Designing a nanobody against XisI

Target, the XisI protein from Bacteroidota (possibly a single domain of it): MEKIKQYQQIIASTLKEYATSNVPGMEDEVLLDFENNHFQLVTVGWNDGKYLFLPLFHLDIKPDGKIWLMVNNTDVRIAEVLVTKGVPRMDIVLGFQPQAIREYSDYAAA

Starting binder, a 119-residue nanobody: QVQLVESGGGLVQAGGSLRLSCAASGSDFDYIAMGWYRQAPGKQRELVAAITRKGNTNYADSVKGRFTISRDNAKNTVYLQMNSLKPGDTAVYYCNLLAFEDGRRYAYWGQGTQVTVSS

The two are predicted to dock like this:
């Protein structure tokens, strides 16, 4: 199995695990673009008359096969979840951080 | 920062009733929903019921017509009235709170309360 295809399945299953679709008026939508390697979990809808649109997670797989975490607007440590599912730390980049900060993390800088 | 305390579980005969309570304590916050999930041994946690701040509700199909979720707005407390209980309702019941704060969604969970329905 190709590494990129393995990471696609890990990301898709992870996003589905964290989607909730049970809040009245709201939906957690899993958006999977396997052709271009863009993956998102978004919550959207009307909560008690207030419109809410919030990307919860956004991940890209880059051509070199590394996973870039571009958005995490949750209290879930999703990079560590990916590690527990078999993604090496050096294949994960915290893309929401400036490159200088990434050099001090347990994940890849690029 | 948010603590959820469940109560009201126990042993009940099939056809009986129980009422679960979940009190949220901590700082006042803007939450999306509170609700109840359950997990039987060897099974995944599943939604039972959810309620929003204004009282909009959602129920799992397996409990519709038997369970009613309600909320005391003054106390940040939700209740689950469980009627016509069946042995298949046996599980640990967990309170859940989804909050929105500083552009992020937080999920808080209680420690759970056991509900056992005997035949």
């Amino acid at each position: 199995m190709e590494k990129i295809k393995q990471y696609q399945q890990i990301i898709a299953s992870t996003l589905k695990e964290y989607a909730t679709s049970n809040v009245p008026g709201m939906e957690d939508e899993v958006l999977l673009d396997f052709e271009n390697n863009h993956f998102q979990l978004v919550t959207v809808g009307w909560n008690d008359g207030k419109y809410l649109f919030l990307p919860l997670f956004h991940l890209d797989i880059k051509p070199d096969g590394k996973i870039w975490l571009m958005v995490n607007n949750t209290d879930v440590r999703i990079a560590e979840v990916l590690v527990t599912k078999g993604v090496p730390r050096m294949d994960i980049v915290l893309g929401f951080q400036p490159q200088a900060i990434r050099e001090y993390s347990d994940y890849a800088a690029a | 920062q948010v603590q959820l305390v469940e109560s009201g579980g126990g042993l009940v005969q099939a056809g009986g009733s129980l009422r679960l309570s979940c009190a949220a304590s901590g700082s006042d916050f803007d939450y999306i929903a509170m609700g109840w999930y359950r997990q039987a041994p060897g099974k995944q946690r599943e939604l039972v019921a959810a309620i929003t701040r204004k009282g909009n509700t959602n129920y799992a199909d397996s409990v519709k017509g038997r369970f009613t979720i309600s909320r005391d707005n003054a106390k940040n407390t939700v209740y689950l009235q469980m009627n016509s209980l069946k042995p298949g309702d046996t599980a640990v019941y967990y309170c859940n709170l989804l909050a929105f704060e500083d552009g992020r969604r937080y999920a808080y969970w209680g420690q759970g309360t056991q509900v056992t329905v005997s035949s």

At the starting site, the binder's CDR1 and CDR2 cover the target's Asn22–Pro24 loop along with target Asn47 and Asp48. CDR3 lies against target Leu52, Leu54 and Leu56, forms a salt bridge to target Asp28, and hydrogen-bonds along the backbone of the target's Asn73–Asp75 loop. Numbering is sequential along each chain and follows no antibody scheme.

All structures and effects described here are predictions from a structural model, plausible but untested by experiment. Each step edits the best binder so far, called the reference.

Step 1. The CDR2 pair p.Thr52Ile + p.Lys54Asn is predicted to bind far worse. In the reference, Thr52 rests against target Pro24 and hydrogen-bonds to target Asp48, which Lys54 also contacts. The variant cannot be placed reliably on the target. Isoleucine has no hydroxyl to offer the carboxylate, a plausible cause, though either edit could be responsible.

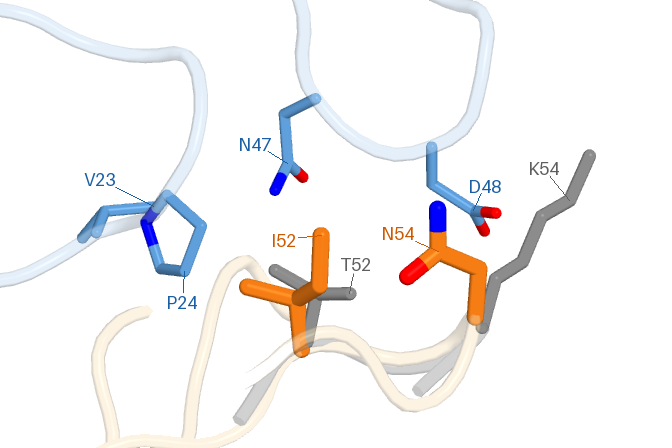
The edits p.Thr52Ile + p.Lys54Asn near target Val23, Pro24, Asn47 and Asp48, with old side chains gray, new ones orange and target residues blue. Throughout, dashed lines are the polar contacts of just the one model drawn; some don't hold up in repeat predictions, and the text doesn't count them.

Step 2. In CDR3, p.Phe100Val + p.Gly103Phe is expected to reduce affinity sharply. Phe100 normally covers target Leu52 and Leu54, while Gly103 only grazes the target. No dependable binding mode emerges, so the cause is uncertain: valine may be too short for the leucine patch, or a ring at 103 may crowd a loop that needs glycine's flexibility.

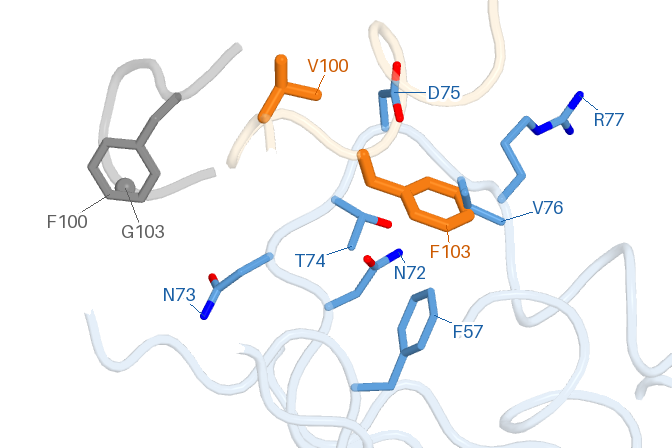
The edits p.Phe100Val + p.Gly103Phe, overlaid on the reference pose, near target Phe57 and Asn72–Arg77.

Step 3. The pair p.Ile32Leu + p.Ala107Ser is predicted to boost binding, and both edits enter the reference. In CDR1, Leu32 keeps the contact with target Val23 and the backbone hydrogen bond to target Asn47, and now also packs against that asparagine. In CDR3, Ser107 retains the backbone bond to target Asp75. Leucine's different branching may fit more snugly, but its effect is not separated from the serine's.

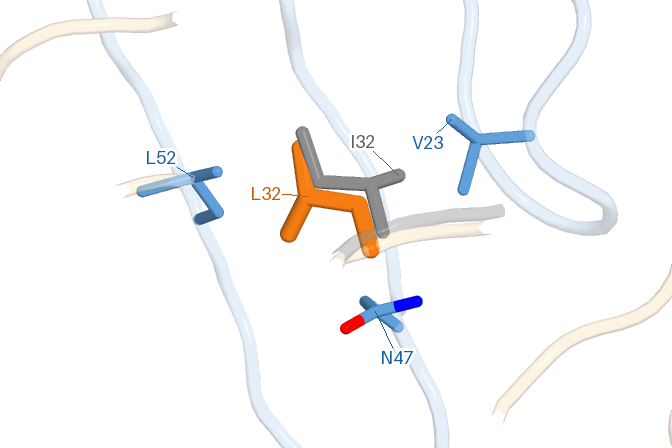
The edit p.Ile32Leu beside target Val23, Asn47 and Leu52.

Step 4. With p.Ala33Ile + p.Thr52Pro, the design scores far below the reference. Ile33 in CDR1 reaches target Asn22 as well as Val23, but Pro52 loses target Asp48. Backbone bonds from Leu32 to target Asn47 and from Arg53 to target Asp48 disappear, as does framework Leu47's contact with target Asn22. The loops seem to shift, and a new salt bridge from Lys54 to target Asp48 does not compensate.

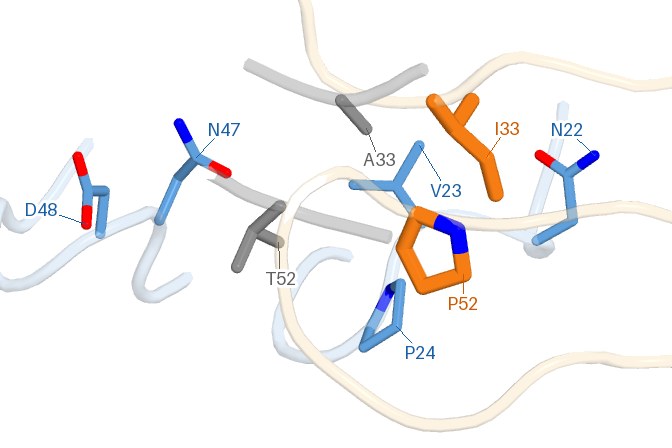
The edits p.Ala33Ile + p.Thr52Pro with target Asn22–Pro24, Asn47 and Asp48.

Step 5. The combination p.Ala33Pro + p.Ser107Arg underperforms in silico. Pro33 still touches target Val23, and Arg107 adds a hydrogen bond to target Thr20. However, Leu32 loses its hold on target Val23 and Asn47, perhaps because the adjacent proline constrains the CDR1 backbone.

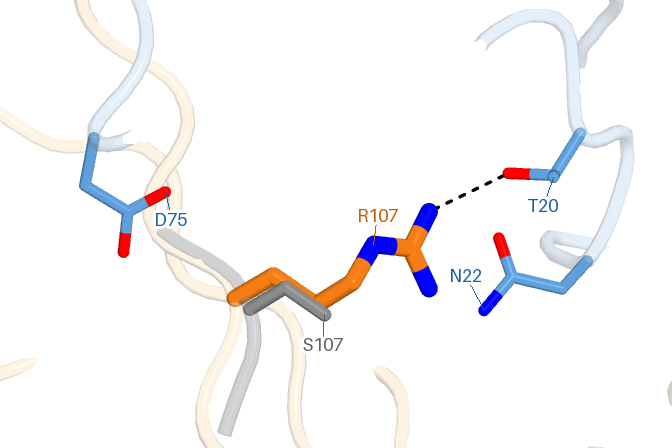
The edit p.Ser107Arg with target Thr20, Asn22 and Asp75.

Step 6. Making p.Thr57Ser + p.Tyr106Thr leaves predicted binding about the same, so the reference stands. CDR2 position 57 only brushes target Pro24 either way. In CDR3, Thr106 lies against target Asp75 as tyrosine does, suggesting that this contact needs no aromatic ring.

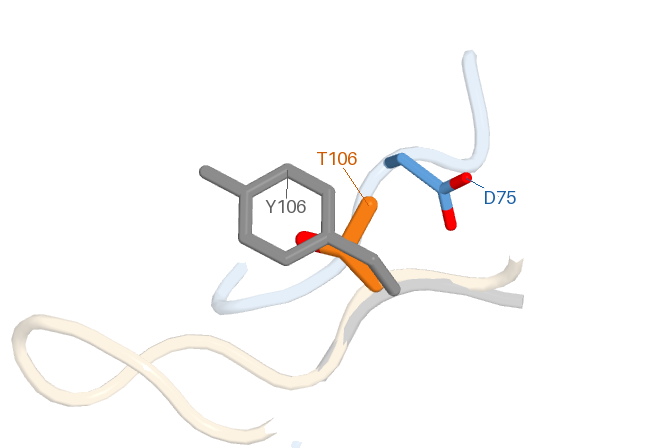
The edit p.Tyr106Thr beside target Asp75.

Step 7. The CDR3 edits p.Arg105Leu + p.Tyr106Arg are predicted to diminish binding. Leu105 keeps target Leu56 and adds target Leu54, but gives up the salt bridge to target Asp28 and the backbone pairing with target Asp75. Arg106 also largely withdraws from that Asp75. Extra hydrophobic contact apparently cannot replace what is lost.

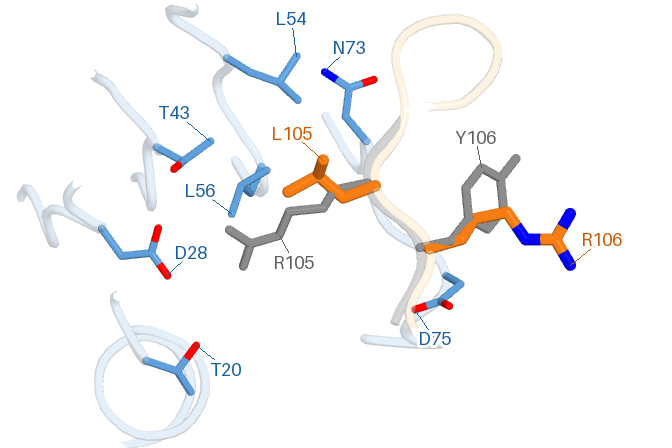
The edits p.Arg105Leu + p.Tyr106Arg with target residues including Asp28, Leu54, Leu56, Asn73 and Asp75.

Step 8. Also in CDR3, p.Leu98Ile + p.Phe100Leu is expected to enhance affinity, and this variant becomes the reference. Ile98 extends the contact with target Asn22 to target Val23, while the smaller Leu100 keeps target Leu52 and releases target Leu54. Binder Ala50 now meets target Pro24. Together the edits may let the nanobody settle closer to the nonpolar part of that target loop.

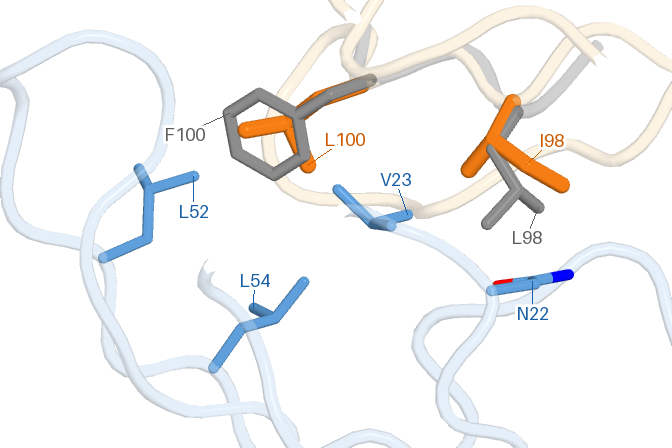
The edits p.Leu98Ile + p.Phe100Leu with target Asn22, Val23, Leu52 and Leu54.

Step 9. The CDR2 variant p.Arg53Ile + p.Asn56Ser scores about level with the reference and is not kept. Position 53 bonds to target Asp48 through its backbone, which isoleucine can do too. Ser56 loses asparagine's hydrogen bond to the same residue, at little apparent cost.

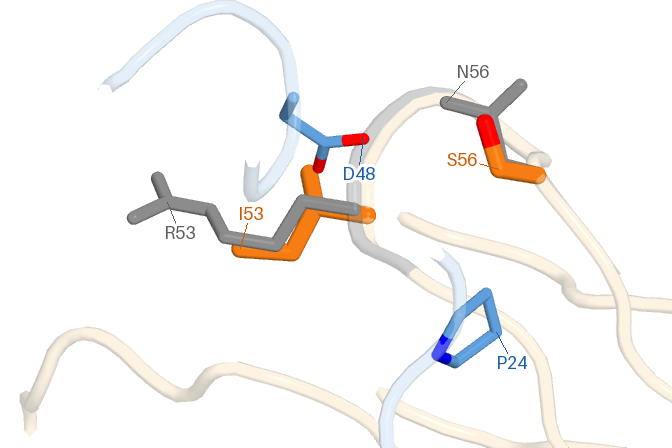
The edits p.Arg53Ile + p.Asn56Ser near target Pro24 and Asp48.

Step 10. With p.Lys54Gly + p.Asn56Ser, expected affinity hardly moves, and the reference stays. Gly54 gives up side-chain packing against target Asp48 but preserves the backbone bond, while Ser56 again makes only faint contact. At 54, the main chain seems to matter more than the positive charge.

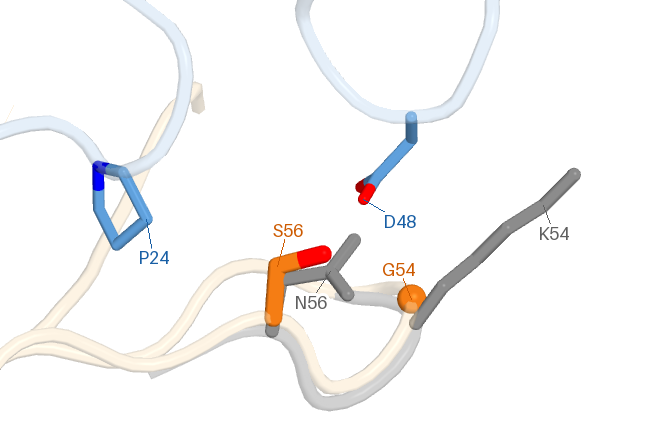
The edits p.Lys54Gly + p.Asn56Ser near target Pro24 and Asp48.

Step 11. The pair p.Leu100Met + p.Arg105Asp is predicted to bind much worse. The model finds no convincing complex. Aspartate puts a negative charge where arginine pairs with target Asp28, close to target Asp75 as well, so repulsion is a reasonable inference. Methionine could also disturb position 100's contact with target Leu52.

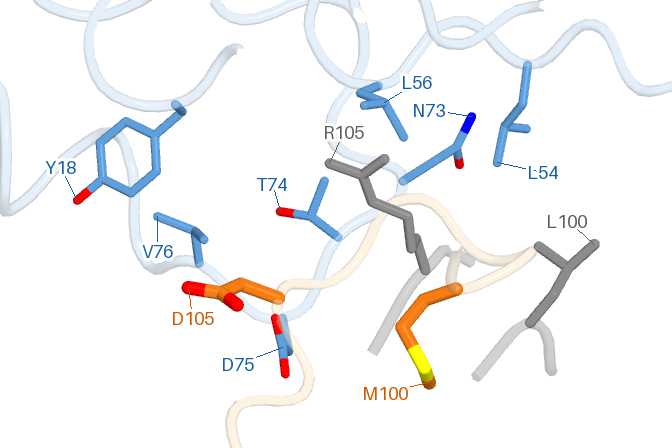
The edits p.Leu100Met + p.Arg105Asp, overlaid on the reference pose, near target Tyr18, Leu54, Leu56 and Asn73–Val76.

Step 12. Predicted binding is essentially unchanged by p.Asn56Ser + p.Tyr106His, and neither edit is retained. Ser56 again drops the bond to target Asp48. His106 sits against target Asp75 like tyrosine and threonine, so this position appears to accept quite different shapes.

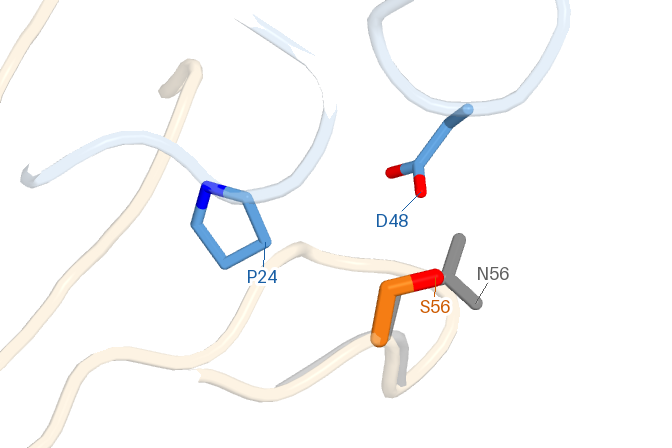
The edit p.Asn56Ser near target Pro24 and Asp48.

Step 13. The variant p.Lys54Arg + p.Thr57Val roughly matches the reference in silico and does not replace it. Arg54 keeps lysine's contacts and adds a hydrogen bond to the backbone of target Asp48, while Val57 stays at the fringe of target Pro24. The extra bond may do little more than replace one made with water.

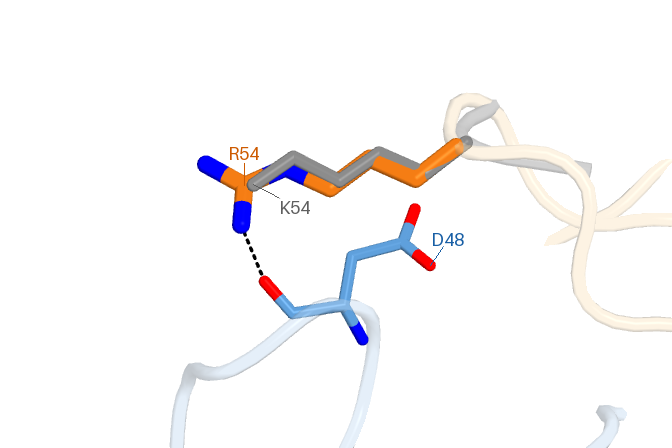
The edit p.Lys54Arg beside target Asp48.

Step 14. Introducing p.Asn56His + p.Arg105Asp is expected to reduce affinity greatly. The original residues engage target Asp48 and Asp28 respectively, and the variant has no trustworthy placement. Sharing Asp105 with step 11 strengthens the case against an acid there, although the bulkier His56 may contribute.

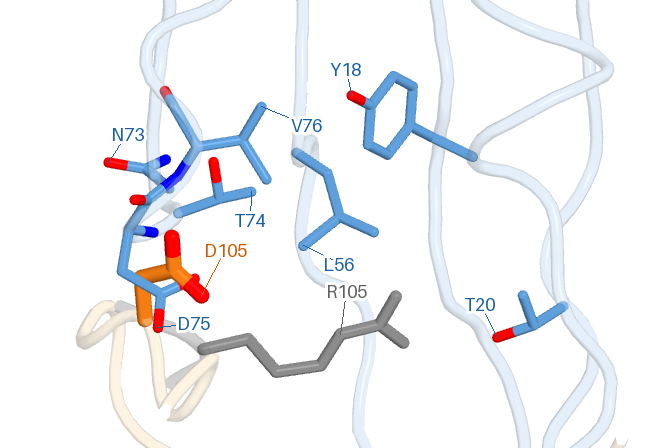
The edit p.Arg105Asp, overlaid on the reference pose, near target Tyr18, Thr20, Leu56 and Asn73–Val76.

Step 15. In CDR2, p.Ile51Met + p.Asn58Ser is predicted to bind about as well as the reference, which is retained. Position 51 scarcely reaches target Pro24 with either side chain. Shortening Asn58 loosens its packing on that proline, a contact that seems dispensable.

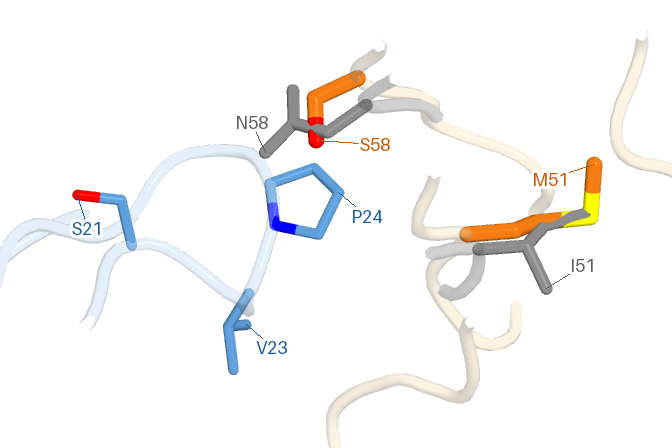
The edits p.Ile51Met + p.Asn58Ser with target Ser21, Val23 and Pro24.

Step 16. The pair p.Thr52Ile + p.Ile98Leu scores below the reference. Ile52 keeps target Pro24 but loses target Asp48. That aspartate also loses its hydrogen bonds to binder Asn56 and the Arg53 backbone, though it gains a salt bridge to Arg53. Leu98 only skims target Asn22 and Val23, and Ala50 leaves target Pro24. Both patches loosen, so both edits may matter.

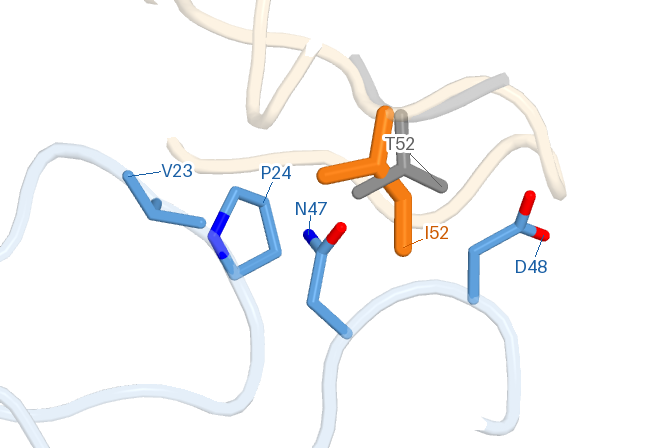
The edit p.Thr52Ile with target Val23, Pro24, Asn47 and Asp48.

Step 17. Combining p.Thr52Leu + p.Arg104Leu is predicted to diminish binding severely. Leu52 still packs against target Pro24 and Asp48, and Leu104 in CDR3 against target Asn73. What disappears is hydrogen bonding: from positions 52 and 56 to target Asp48, and from 104 to the backbone of target Thr74. Packing alone seems insufficient against these polar groups.

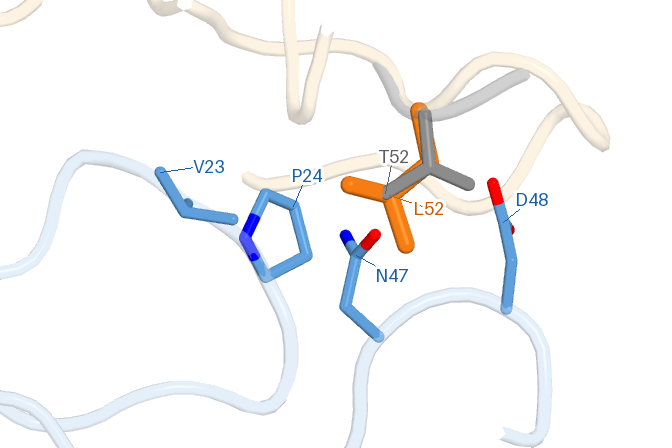
The edit p.Thr52Leu with target Val23, Pro24, Asn47 and Asp48.

The best design is the reference from step 8, carrying p.Ile32Leu + p.Leu98Ile + p.Phe100Leu + p.Ala107Ser. It is predicted to bind far better than the starting nanobody, with a confidently modelled interface.

Final sequence: QVQLVESGGGLVQAGGSLRLSCAASGSDFDYLAMGWYRQAPGKQRELVAAITRKGNTNYADSVKGRFTISRDNAKNTVYLQMNSLKPGDTAVYYCNLIALEDGRRYSYWGQGTQVTVSS

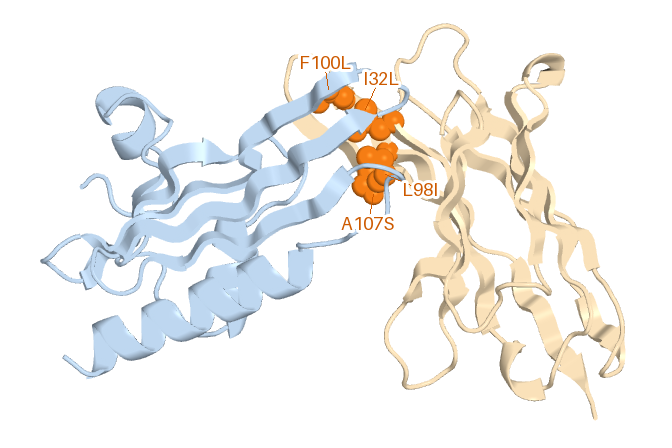
The whole final complex, with XisI pale blue, the nanobody pale orange and side chains that differ from the start as orange spheres.

For a binder to this XisI site, the predictions favor closely fitting aliphatic side chains around the target's Asn22–Pro24 loop, supplied here by Leu32, Ala33, Ala50 and Ile98. Framework Tyr37 and Leu47 support these at target Asn22, and Leu100 covers target Leu52. The gains come from paired edits, so individual shares remain unresolved.

The predictions also favor polar anchors against the target's acids. One is the small, hydroxyl-bearing Thr52, which holds target Asp48 together with the backbone of binder residues 53 and 54. The other is Arg105, which pairs with target Asp28 while the binder's 104–107 stretch hydrogen-bonds along target Asn73–Asp75. Every variant replacing either anchor is predicted to bind worse, though each carries a second edit.

Binder positions 51, 53, 56, 57, 58 and 106 accept at least some substitutions with little predicted effect, and 54 accepts glycine or arginine. The changes to avoid, on these predictions, are nonpolar residues at 52, loss of the positive charge at 105 (above all to an acid) and, more tentatively, proline or extra bulk at 33, a large residue at 103 and leucine at 104.